# Nanobody variants against prefoldin subunit 2

Target, prefoldin subunit 2 from Tremellales: MPPNASTSTIPPKLPPDQVPVVFQRIRSEMQSLAQKIGELESEAEEHALVLNTLQPLLQTAPERTCYRLIGGVLVQRTVADVIPTLETNYSGIKEVLETLTKSYKNKDEEFVAFQRQYDIQVSPRTP

Starting nanobody (VHH): QGQLVESGGGLVQPGGSLRLSCADAGDNFALSFLAWYRQAPGKERELVARIFVSGRTSYADFVKGRFTISRDNAKSTLYLQMNSLKPEDTAMYYCARIDVMRRNREYWGQGTRVTVSA

The site was largely helical, comprising target residues T88 to L100 and a second stretch bearing K36, L40 and E43. The nanobody's CDR1 and CDR2 loops lay along the first stretch, while CDR3 spanned both. Numbering is sequential along each chain and follows no antibody scheme. All structures and binding effects described here were computed, and none was measured.

## Round 1: S54K

S54, in CDR2, formed backbone and side-chain hydrogen bonds with target E95. Status of S54K: predicted affinity improved over the starting sequence, and the variant became the parent sequence. K54 kept the backbone bond, rested against E95 and formed a salt bridge with target E98. A long, positive side chain probably suited this acidic patch.

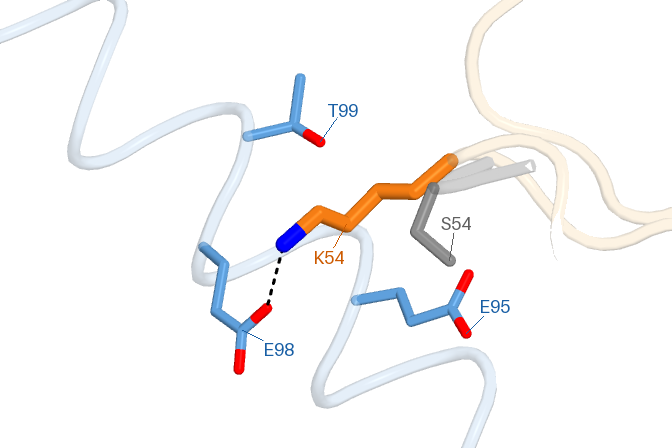
S54K, with the old side chain in gray, the new one in orange and target E95, E98 and T99 in blue. Each close-up shows one of several predicted models, with close polar atoms joined by dashes; the text counts only contacts that most of the models share.

## Round 2: R103Y

R103, in CDR3, only grazed target E43 and E46. With R103Y introduced, the predicted affinity fell sharply, and the parent sequence was kept. The variant could not be placed reliably on the target. Losing a positive charge near two glutamates may have mattered, although such faint contacts did not explain so large an effect.

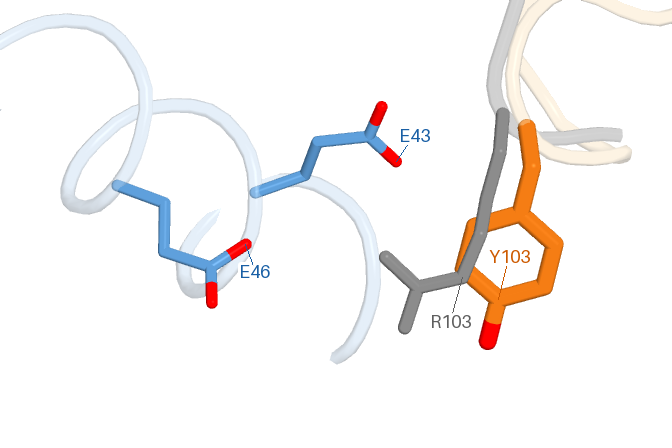
R103Y beside target E43 and E46.

## Round 3: M101D

M101, in CDR3, lay against target K36 and L100. The M101D variant showed much poorer predicted binding and was dropped. No dependable bound arrangement emerged. Despite the nearby lysine, a short, charged aspartate was probably ill suited to the nonpolar surface offered by L100 and the hydrocarbon stem of K36.

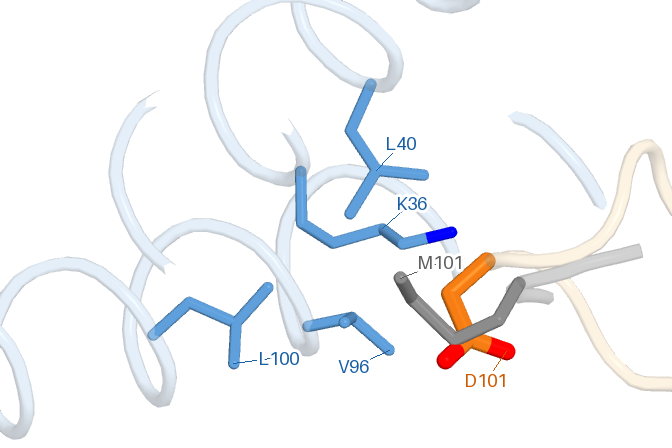
M101D among target K36, L40, V96 and L100.

## Round 4: M101L

The same methionine, still against target K36 and L100, was next replaced by leucine. Status of M101L: predicted affinity roughly matched that of the parent sequence, which was retained. L101 only brushed target L40, V96 and L100. Taken with the aspartate result, this suggested that nonpolar character mattered more here than an exact fit.

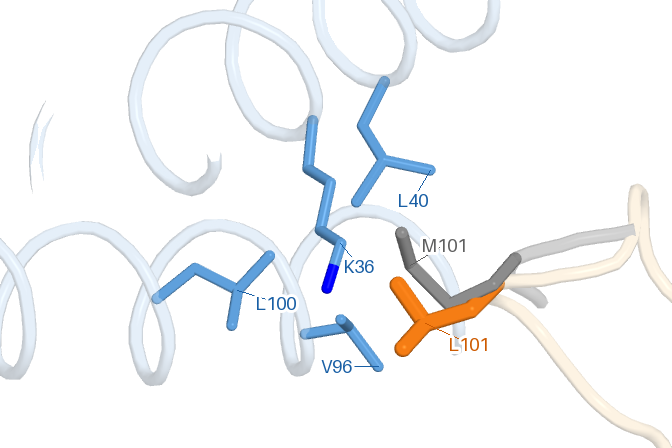
M101L with target K36, L40, V96 and L100.

## Round 5: V53S

V53, in CDR2, made a backbone hydrogen bond to target E95 and leaned on V96. With V53S introduced, the computed affinity rose substantially, and the change was carried forward.

S53 itself barely reached those residues, but contacts shifted elsewhere. Binder L31 gained contact with target T99, binder F52 met target S91, and binder M101 formed a backbone hydrogen bond to target K36. Binder R56 lost its hydrogen bond to S91. The smaller side chain may have let the surrounding loops settle more favorably.

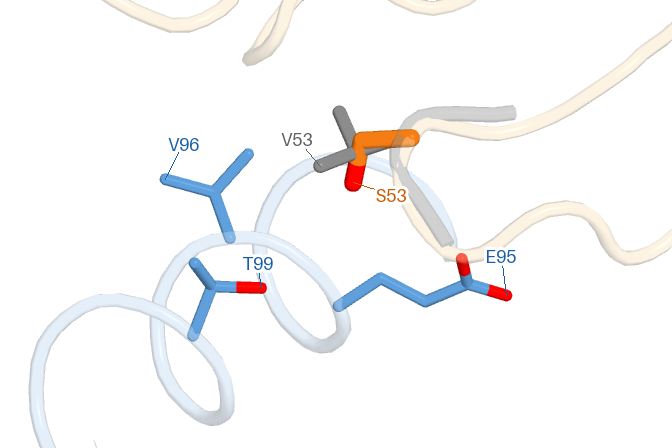
V53S near target E95, V96 and T99.

## Round 6: L31N

L31, in CDR1, rested on target V96 and T99. The L31N variant showed essentially unchanged predicted binding and was not adopted. N31 kept only the V96 contact, while binder V100 gained one with target L40. A similarly sized polar residue thus appeared acceptable here.

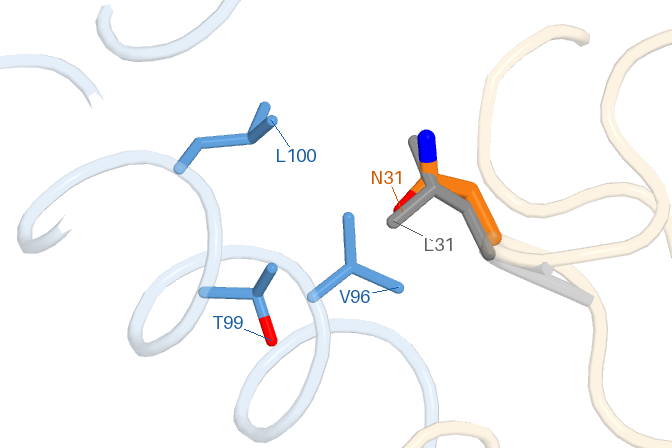
L31N beside target V96, T99 and L100.

## Round 7: R103N

Binder R103, now in marginal contact with target E43 alone, was changed to asparagine. Status of R103N: predicted affinity greatly diminished versus the parent sequence, which stayed in place. N103 likewise skimmed E43. Binder S53 gained a backbone hydrogen bond to target E95, binder R56 regained its bond to target S91, and binder V100 lost contact with target G92. These shifts offered no clear explanation for the decline.

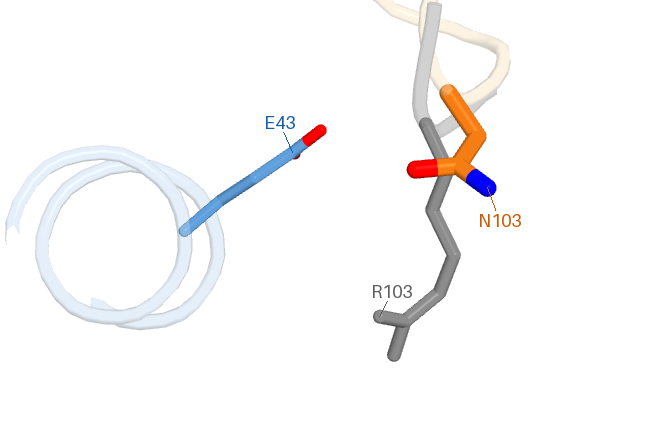
R103N next to target E43.

## Round 8: K54Y

Binder K54 lay against target E95, held it through a backbone hydrogen bond and formed a salt bridge with E98. With K54Y introduced, the modelled affinity fell steeply, and the change was discarded. The nanobody adopted a different orientation, with Y54 against target A34. A bulky, neutral ring could not preserve the salt bridge and was probably harder to accommodate at the acidic patch than either serine or lysine.

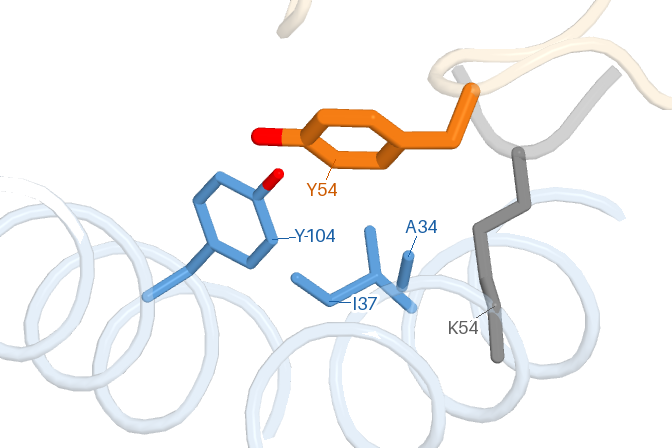
K54Y, with the old binder superimposed on the new pose and target A34, I37 and Y104 drawn.

## Round 9: F33I

F33, in CDR1, covered target T88, N89 and G92. The F33I variant showed better predicted binding and became the parent sequence. I33 retained T88 and G92 but no longer reached N89. The contacts alone did not account for the gain, although a more compact hydrophobic side chain may have fitted the helix surface more easily.

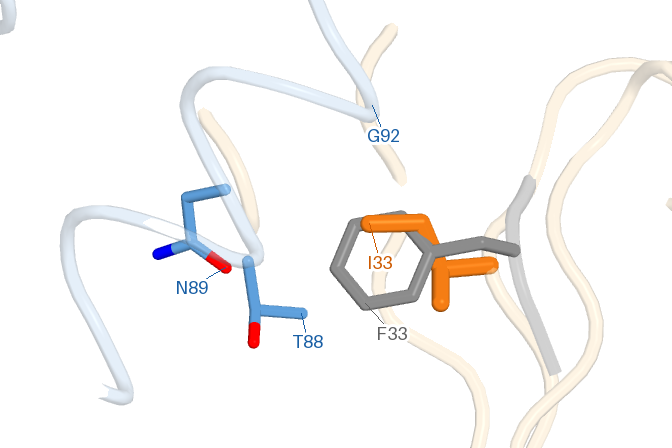
F33I against target T88, N89 and G92.

## Round 10: V100N

V100, in CDR3, sat against target G92, I93 and V96. Status of V100N: predicted affinity was about level with the parent sequence, and valine was kept. N100 contacted G92 and I93 only. Binder L31 also lost target V96, whereas binder M101 picked it up and binder K54 added packing against target E98. These adjustments may have offset one another.

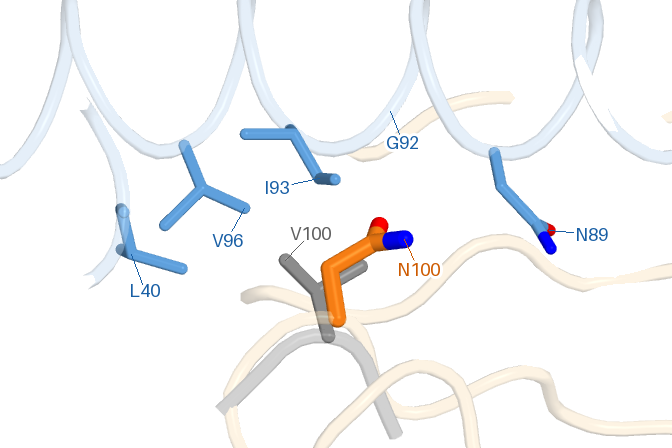
V100N amid target L40, N89, G92, I93 and V96.

## Round 11: N104L

N104, in CDR3, abutted target N89. With N104L introduced, the predicted affinity held roughly steady, and the change was not taken forward. L104 touched both N89 and I93 on the target, while binder V100 lost target G92. Any benefit from the added hydrophobic contact may have been cancelled by that loss.

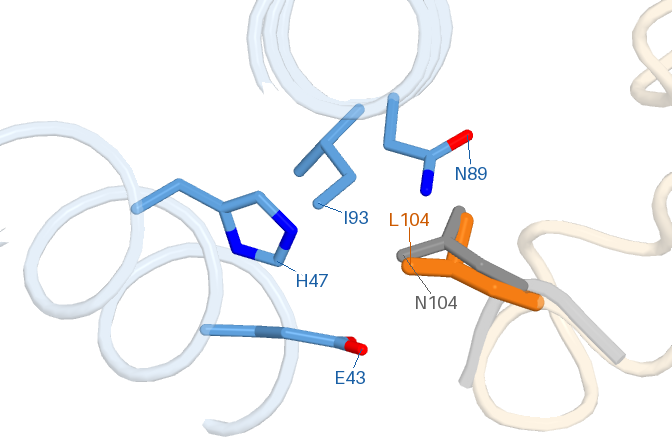
N104L with target E43, H47, N89 and I93.

## Round 12: F52N

F52, in CDR2, stretched across target T88, S91, G92 and E95. The F52N variant showed far poorer predicted binding and was set aside. Its position on the target could not be modelled with confidence. Glycine leaves a shallow hollow on a helix, and the small, polar asparagine probably could not replace the ring covering G92 and its neighbors.

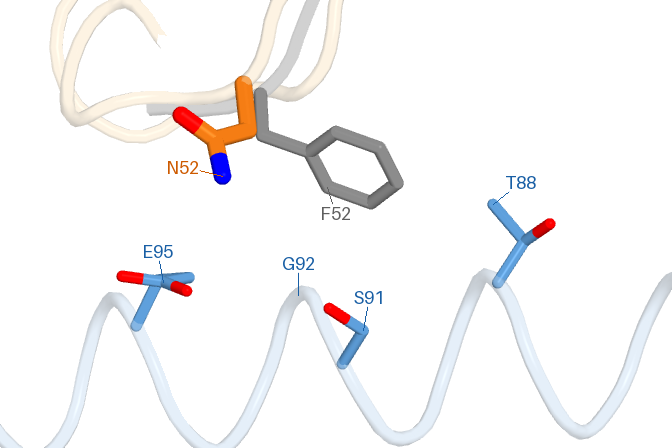
F52N near target T88, S91, G92 and E95.

## Round 13: F52Y

The same phenylalanine, spanning target T88, S91, G92 and E95, was then changed to tyrosine. Status of F52Y: computed affinity was essentially retained, and the parent sequence stood. Y52 reproduced the phenylalanine's contacts. This supported the inference that the aromatic ring was the important feature and that an added hydroxyl made little difference.

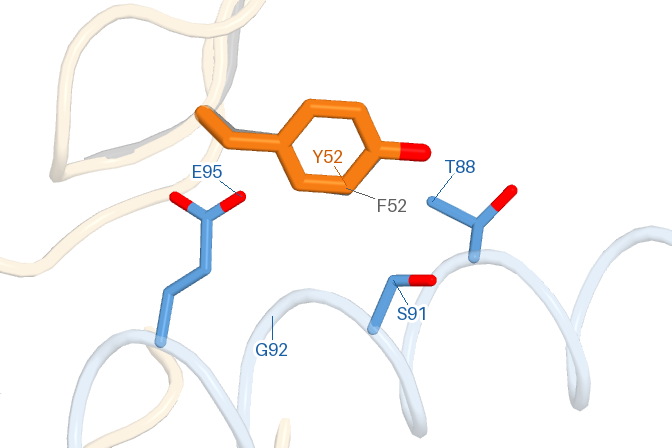
F52Y alongside target T88, S91, G92 and E95.

## Round 14: R103H

Binder R103, at the fringe of target E43, was replaced by histidine. With R103H introduced, the expected affinity scarcely moved, and arginine was kept. H103 lay against E43 and hydrogen-bonded to it. That direct interaction may have compensated for the lost arginine in a way that tyrosine and asparagine did not, so a permanent positive charge did not appear essential.

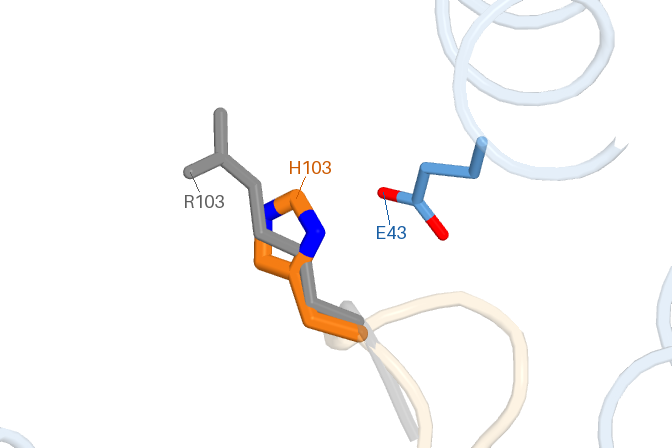
R103H beside target E43.

## Round 15: R50S

R50, in CDR2, leaned against target T88. The R50S variant showed about the same predicted binding and was not adopted. S50 made no persistent contact with the target, suggesting that the arginine's contact had contributed little overall.

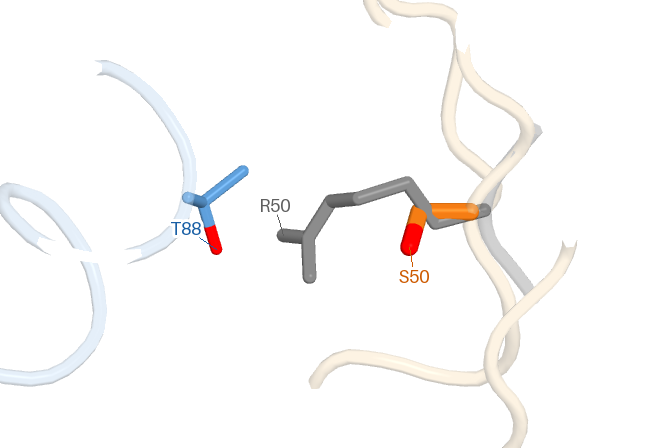
R50S near target T88.

## F33I+V53S+S54K

The best design overall carried F33I+V53S+S54K. Its predicted binding was far better than that of the starting nanobody, and its interface, which also included a salt bridge from binder E106 to target R68, was modelled with confidence.

Final nanobody: QGQLVESGGGLVQPGGSLRLSCADAGDNFALSILAWYRQAPGKERELVARIFSKGRTSYADFVKGRFTISRDNAKSTLYLQMNSLKPEDTAMYYCARIDVMRRNREYWGQGTRVTVSA

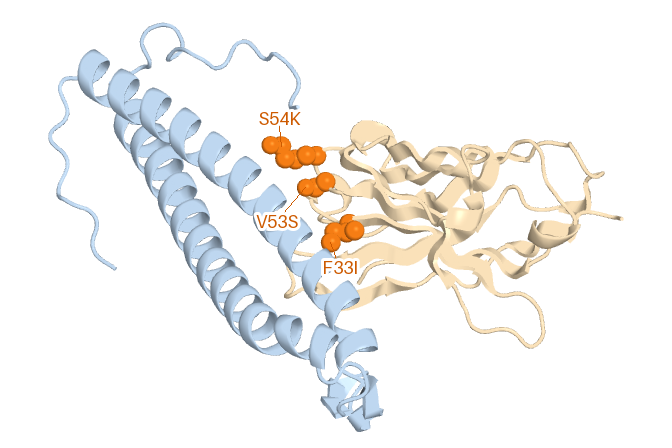
The whole final complex, with the target in pale blue, the binder in pale orange and the side chains that differ from the start as orange spheres.

The predictions favored a binder with CDR2 seated along the target helix from T88 to E98. On the binder, this meant an aromatic ring at position 52, a small serine at 53 and a lysine at 54 facing target E95 and E98, with isoleucine preferred to phenylalanine at 33 in CDR1. In CDR3, they favored methionine or leucine at 101 and arginine or histidine at 103, near target E43. Binder positions 31, 50, 100 and 104 each tolerated the one substitution tried, without benefit. The changes to avoid, by these predictions, were asparagine in place of the ring at 52, bulky tyrosine at 54, negatively charged aspartate at 101, and tyrosine or asparagine at 103.